Interviewer: How does a small helical binder cover a hydrophobic patch while suiting the charged side chains around it? The target is a DUF4426 domain-containing protein from a Xanthomonadales bacterium.

Its sequence: MKSILVILLLVISQFSFSDDSNTVSNKDYQVFYNAFPSTFLTPEVAKNYQIERSANRGLFNISIRKKNNDTSKPAKAKLIVSAKNLLGQEKLVDVKEIIEAGEAIYYIGSFSVSEEEVIHFNIDVIPENSQTSLNVKFTHEF

The starting 63-residue minibinder: MTPEEKEAEMRRLLPMMERELDEAIERAKEKGGLTLTVMMKALEYANYGAGPERFRAAVAAAQ

In silico complex, binder last:
Amino acid sequence: MKSILVILLLVISQFSFSDDSNTVSNKDYQVFYNAFPSTFLTPEVAKNYQIERSANRGLFNISIRKKNNDTSKPAKAKLIVSAKNLLGQEKLVDVKEIIEAGEAIYYIGSFSVSEEEVIHFNIDVIPENSQTSLNVKFTHEF
Amino acid sequence: MTPEEKEAEMRRLLPMMERELDEAIERAKEKGGLTLTVMMKALEYANYGAGPERFRAAVAAAQ
Repeated sequence: MKSILVILLLVISQFSFSDDSNTVSNKDYQVFYNAFPSTFLTPEVAKNYQIERSANRGLFNISIRKKNNDTSKPAKAKLIVSAKNLLGQEKLVDVKEIIEAGEAIYYIGSFSVSEEEVIHFNIDVIPENSQTSLNVKFTHEF
Repeated sequence: MTPEEKEAEMRRLLPMMERELDEAIERAKEKGGLTLTVMMKALEYANYGAGPERFRAAVAAAQ
């Protein structure tokens, strides 16, 4: 308990709350996005979801919600991911769809990072059964 | 989107984020421990100004 809380406090204190909203939307969909070091996850959570956890792995999360009047539901999507460092080097990103039934659908991207490496993300989100897409662009320093 | 429109969207989303986080915590308790959903929803909520204290509370409550 205490050691888990200390680890989470250290990770949270290192997380930069940088931009205005961490979301993009259109008429039909809301997309939430975040990037964080893989060590942000507890070892137990990373193991249970088969996510690689190490000092040299970064993650992003994309969550898509389909709007329906006053509510919204998790939605599936196809992602087209570009992740580049400041030198323009493309990062190989492994994307995993994680479904927690009745509750959430997450797209977790995993990639190698060095300490303090800056990554530019450009992600096209194409919701399933949609004729439109949303573009997510953001930058994160690991 | 203008800064005013972003602010209005954030105000609209906060109650939903809080409710969904609370629900995720209750589901995690039923499952016997912390889930990815609790961590991701807590992170989303922290970004909108709830801060690291709400994240810590959510993690503790889900254990």

Designer: The binder lays its second helix across the patch, with its first alongside. All structures and binding changes here come from computational prediction, not measurement.

Interviewer: On the binder's first helix, Ala24 grazes target Glu103. Would alanine 24 to arginine change binding?

Designer: Yes, predicted binding is far weaker. Arginine hydrogen-bonds to the target backbone at Ala101 and Gly102, but binder Leu13 and Met16 leave target Phe32. Accommodating it probably disturbs the helix's fit.

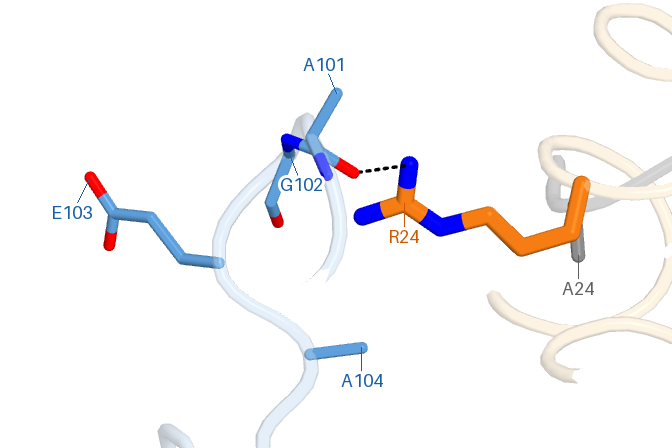
Alanine 24 to arginine, old side chain gray and new orange, with target Ala101, Gly102, Glu103 and Ala104 blue. Dashes in these pictures mark polar contacts in a single prediction; a bond that most other predictions lack is treated as absent in the text.

Interviewer: Binder Leu13 rests against target Gln30 and Phe32, while Pro52 has no lasting contact. Evaluate leucine 13 to glutamine together with proline 52 to phenylalanine.

Designer: Predicted affinity increases, making this the best design so far. The binder shifts, Gln13 hydrogen-bonds to target Gln30, and binder Tyr48 meets target Phe32. Phe52 finds no steady partner, though removing proline may help the second helix. Neither edit can be credited alone.

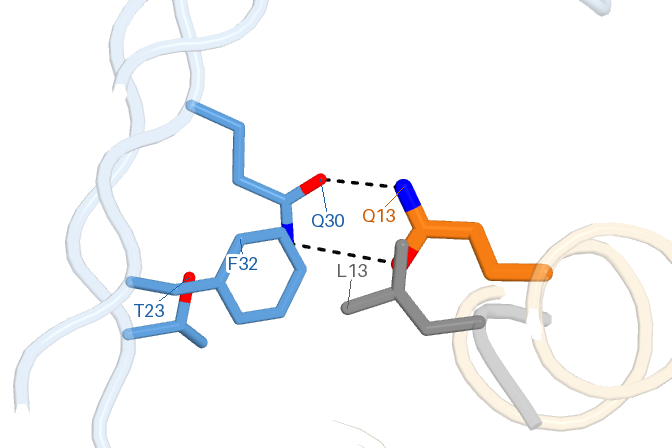
Leucine 13 to glutamine, with target Thr23, Gln30 and Phe32.

Interviewer: On the second helix, Leu36 nestles among target Val45, Tyr49 and Ile98. What does leucine 36 to arginine do to the complex?

Designer: It is predicted to weaken it greatly, leaving no reliable placement for the binder. That hydrophobic pocket probably resists burying a charge.

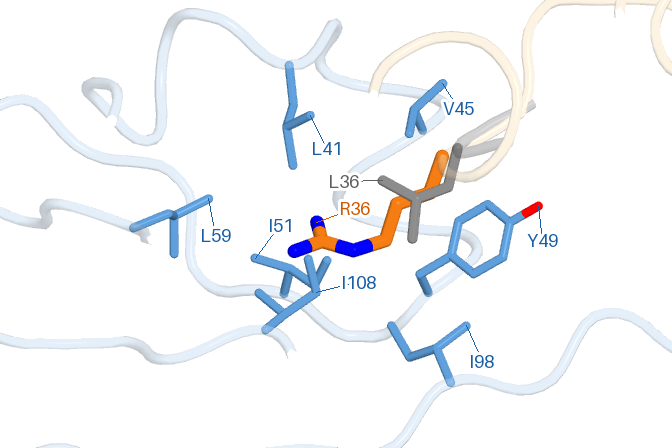
Leucine 36 to arginine, overlaid on the earlier pose near target Val45, Tyr49 and Ile98.

Interviewer: Binder Glu20 forms a salt bridge with target Arg65. Tell me whether glutamate 20 to tyrosine improves affinity.

Designer: No, predicted affinity drops sharply. Tyrosine finds no partner, and the binder shifts, losing Gln13's bond to target Gln30 and Arg27's contacts with target Glu103. The lost bridge or the ring's bulk could be responsible.

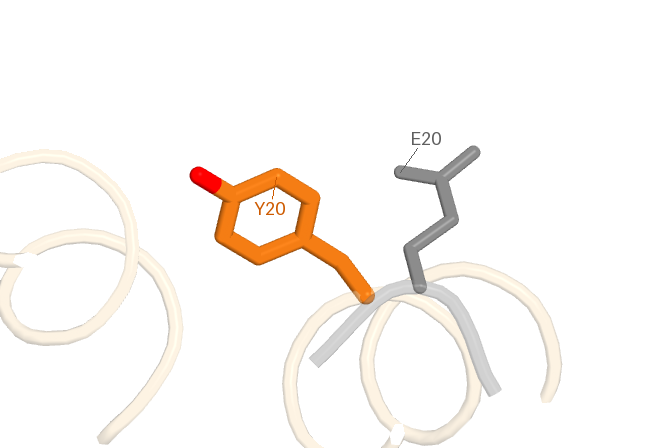
Glutamate 20 to tyrosine, with the old binder overlaid on the new pose.

Interviewer: Suppose that bridging residue changes differently, glutamate 20 to asparagine. Is that an upgrade?

Designer: No, the prediction is more of a wash, so glutamate stays. Asparagine also loses the bridge, suggesting that tyrosine's problem is its bulk.

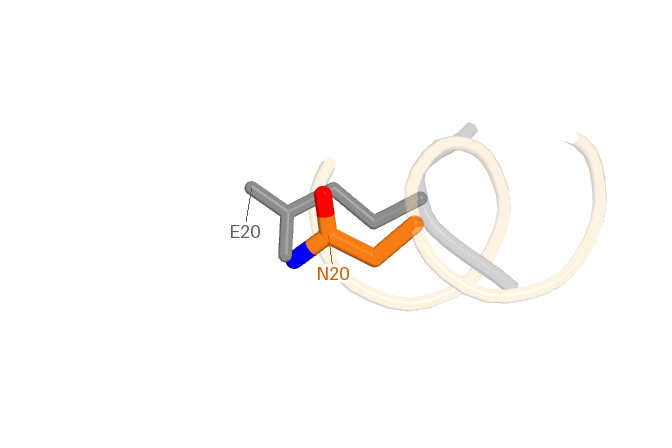
Glutamate 20 to asparagine, with the old binder overlaid on the new pose.

Interviewer: Back at the light contact with target Glu103, does alanine 24 to phenylalanine compromise binding?

Designer: Yes, severely in the prediction, and the binder's placement becomes uncertain. There may be too little room for a ring.

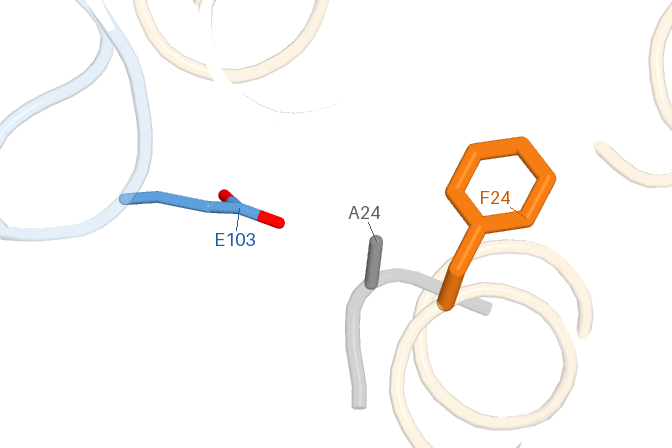
Alanine 24 to phenylalanine, overlaid on the earlier pose beside target Glu103.

Interviewer: Would leucine 36 to glutamate, in the target's Val45, Tyr49 and Ile98 pocket, alter binding?

Designer: Yes, modelled binding is much weaker, with no dependable pose. The pocket appears to tolerate negative charge no better than positive.

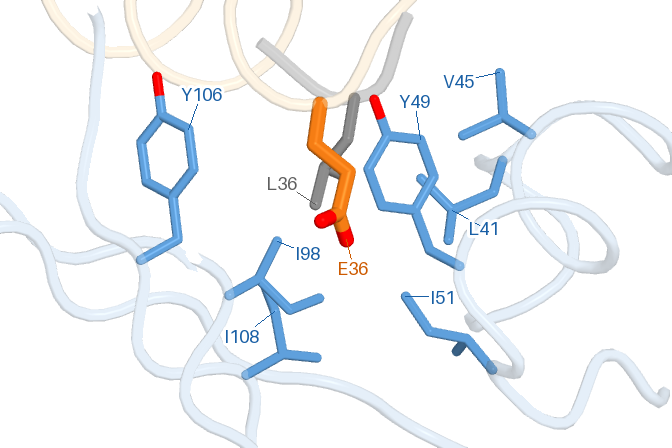
Leucine 36 to glutamate, overlaid on the earlier pose near target Val45, Tyr49 and Ile98.

Interviewer: Binder Leu36 occupies that pocket, and Phe55 leans on target Phe40. Assess leucine 36 to aspartate with phenylalanine 55 to isoleucine.

Designer: Computed affinity decreases steeply, again without a trustworthy pose. Charge at position 36 is the likely cause, but isoleucine's share cannot be separated.

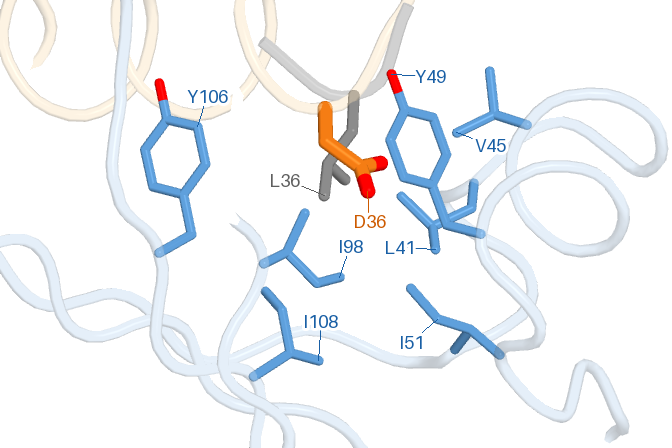
Leucine 36 to aspartate, overlaid on the earlier pose near target Val45, Tyr49 and Ile98.

Interviewer: What does alanine 24 to leucine, beside target Glu103, do to the complex's strength?

Designer: Predicted strength falls a long way. Leucine makes no stable contact, and the binder shifts, losing links to target Gln30 and Arg65. Three chemically different, larger replacements fare badly here, which points to size.

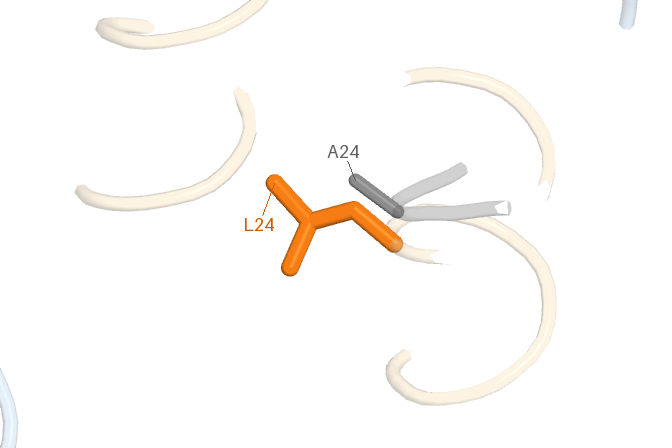
Alanine 24 to leucine, with the old binder overlaid on the new pose.

Interviewer: Binder Arg27 lies against target Glu103 and forms a salt bridge with it. Does arginine 27 to glycine improve affinity?

Designer: No, predicted affinity is steady, and arginine stays. Those contacts vanish and the pose shifts, so this pairing probably contributes little, as is common for exposed salt bridges.

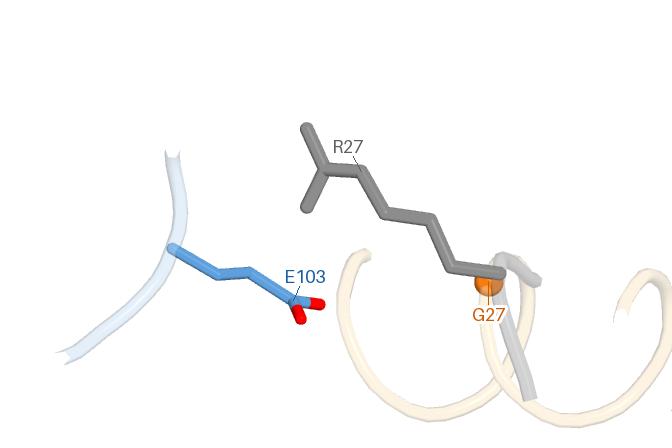
Arginine 27 to glycine, with target Glu103.

Interviewer: Glu53, on the second helix, has no lasting target contact. Would glutamate 53 to arginine be an upgrade?

Designer: Yes, a predicted upgrade, and it carries forward. Arg53 has no steady partner either, but binder Arg54 now hydrogen-bonds to the backbone of target Asp20, and binder Arg12 rests on target Asp70. Reversing the charge may ease the approach to acidic Asp20.

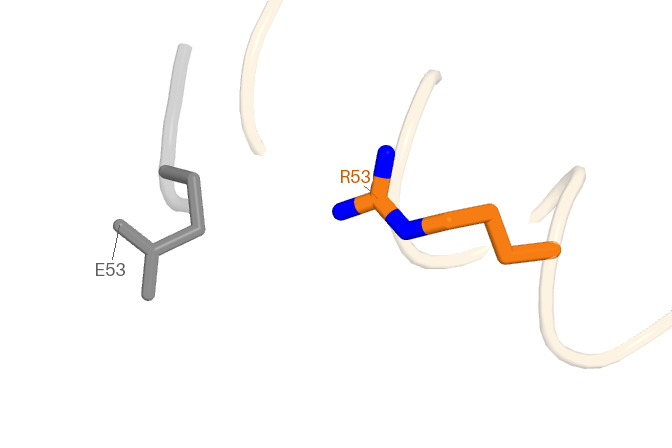
Glutamate 53 to arginine, with the old binder overlaid on the new pose.

Interviewer: Binder Glu44 lies against target Phe32. Does glutamate 44 to lysine compromise binding relative to the best design so far?

Designer: Yes, predicted binding suffers. Lysine loses that contact, and the shifted binder gives up hydrogen bonds to target Asp70 and Gln30. Another positive charge near binder Lys41 and target Arg65 may be unfavorable.

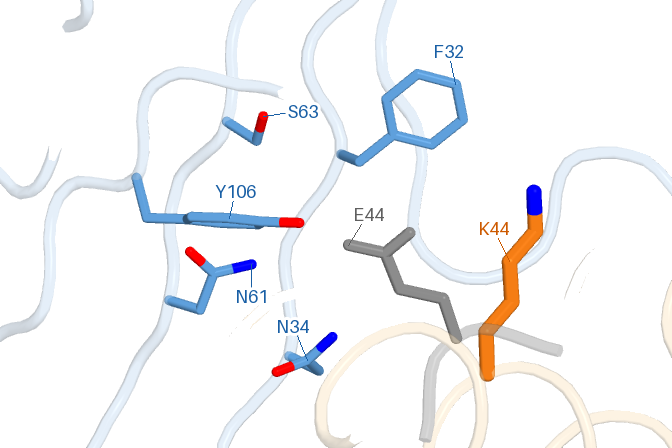
Glutamate 44 to lysine, with target Phe32, Asn34, Asn61, Ser63 and Tyr106.

Interviewer: Binder Gly49 makes no consistent target contact. Would glycine 49 to leucine make any difference?

Designer: Yes, it is predicted to bind more strongly and becomes the best design so far. The contacts don't explain this: leucine gains none, and binder Thr37 loses a backbone hydrogen bond with target Glu100. Replacing flexible glycine may steady the second helix.

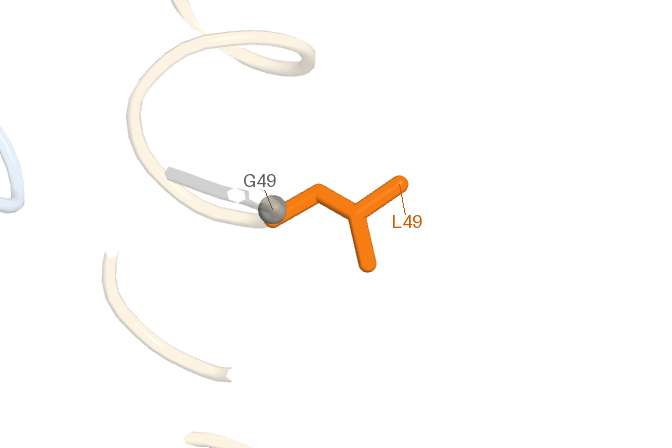
Glycine 49 to leucine in close-up.

Interviewer: Binder Lys41 sits near the like-charged target Arg65, and Ala62 has no steady partner. Evaluate lysine 41 to tyrosine with alanine 62 to valine.

Designer: Expected affinity decreases. Tyr41 makes no lasting contact, Val62 reaches target Leu5, and the shifted first helix loses contacts with target Asp70, Gln30 and Phe32. Those losses may outweigh any relief from repulsion, and either edit could be responsible.

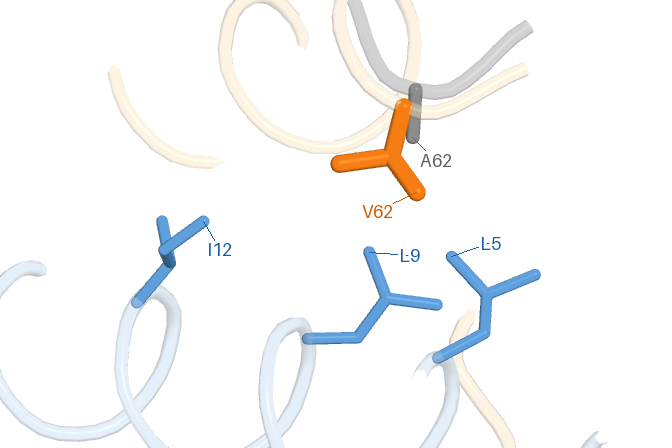
Alanine 62 to valine, with the old binder overlaid on the new pose near target Leu5, Leu9 and Ile12.

Interviewer: Leu34, in the binder's loop, just brushes target Thr42 and Val45. What does leucine 34 to methionine do to the complex?

Designer: Nothing notable is predicted, so leucine stays. Methionine settles against both residues, but extra contact at this edge apparently adds little.

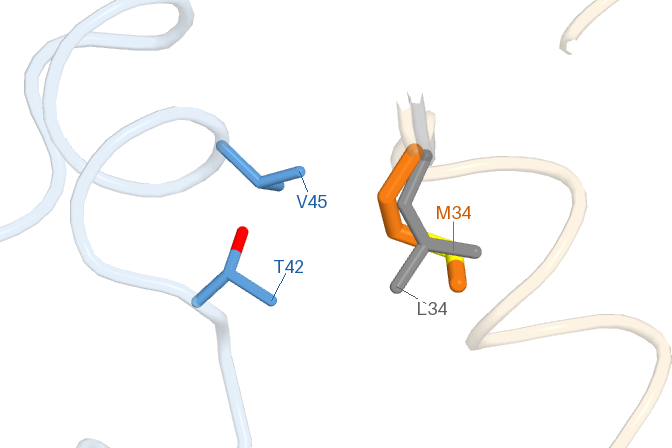
Leucine 34 to methionine, with target Thr42 and Val45.

Interviewer: Binder Asn47 touches target Asn22 and hydrogen-bonds to target Asn34. Tell me whether asparagine 47 to leucine improves affinity.

Designer: No, modelled affinity holds steady, and the edit is not kept. Leucine lies against both residues, perhaps making up for the lost hydrogen bond.

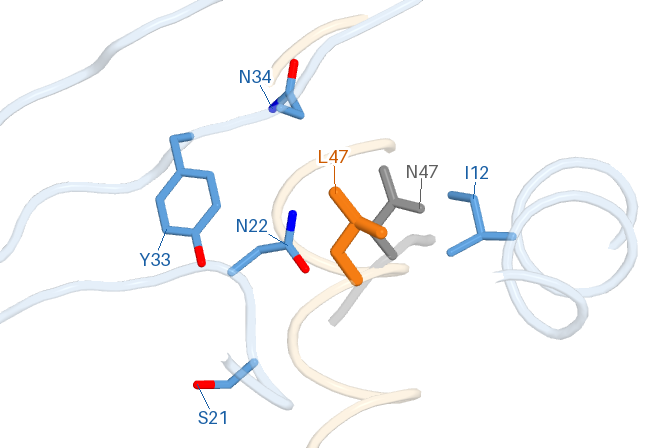
Asparagine 47 to leucine, with target Ser21, Asn22, Tyr33 and Asn34.

Interviewer: Which design is best overall?

Designer: The variant combining leucine 13 to glutamine, proline 52 to phenylalanine, glutamate 53 to arginine and glycine 49 to leucine. It is predicted to bind far better than the start, with a confidently modelled interface.

Its sequence: MTPEEKEAEMRRQLPMMERELDEAIERAKEKGGLTLTVMMKALEYANYLAGFRRFRAAVAAAQ

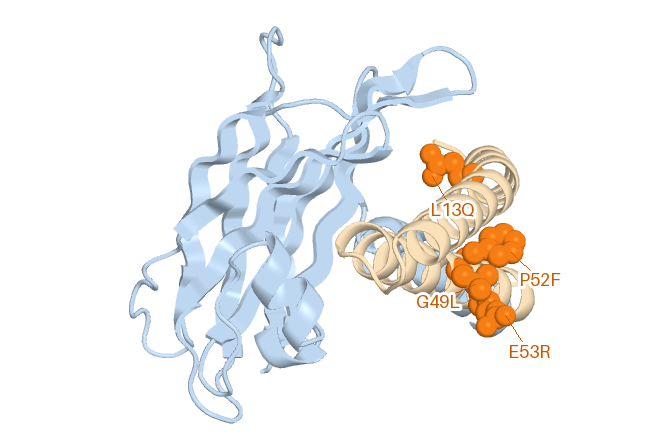
The final complex, target pale blue and binder pale orange, with side chains that differ from the start as orange spheres.

Interviewer: What does this target want from a binder?

Designer: The predictions favor a hydrophobic center, with binder Leu36 in the target's Val45, Tyr49 and Ile98 pocket. Binder Met39, Met40 and Leu43 cover the patch around target Phe36 and Phe40, though no variant tests them. Alongside, binder Met17, Glu44 and Tyr48 meet target Phe32, and polar Gln13 bonds to target Gln30.

They also favor small alanine at binder position 24, and leucine at 49 and arginine at 53, both apparently acting indirectly. The salt bridges at 20 and 27 and the hydrogen bond at 47 each seem dispensable, and 34 accepts leucine or methionine. Avoid charge at 36, bulk at 24, tyrosine at 20 and lysine at 44.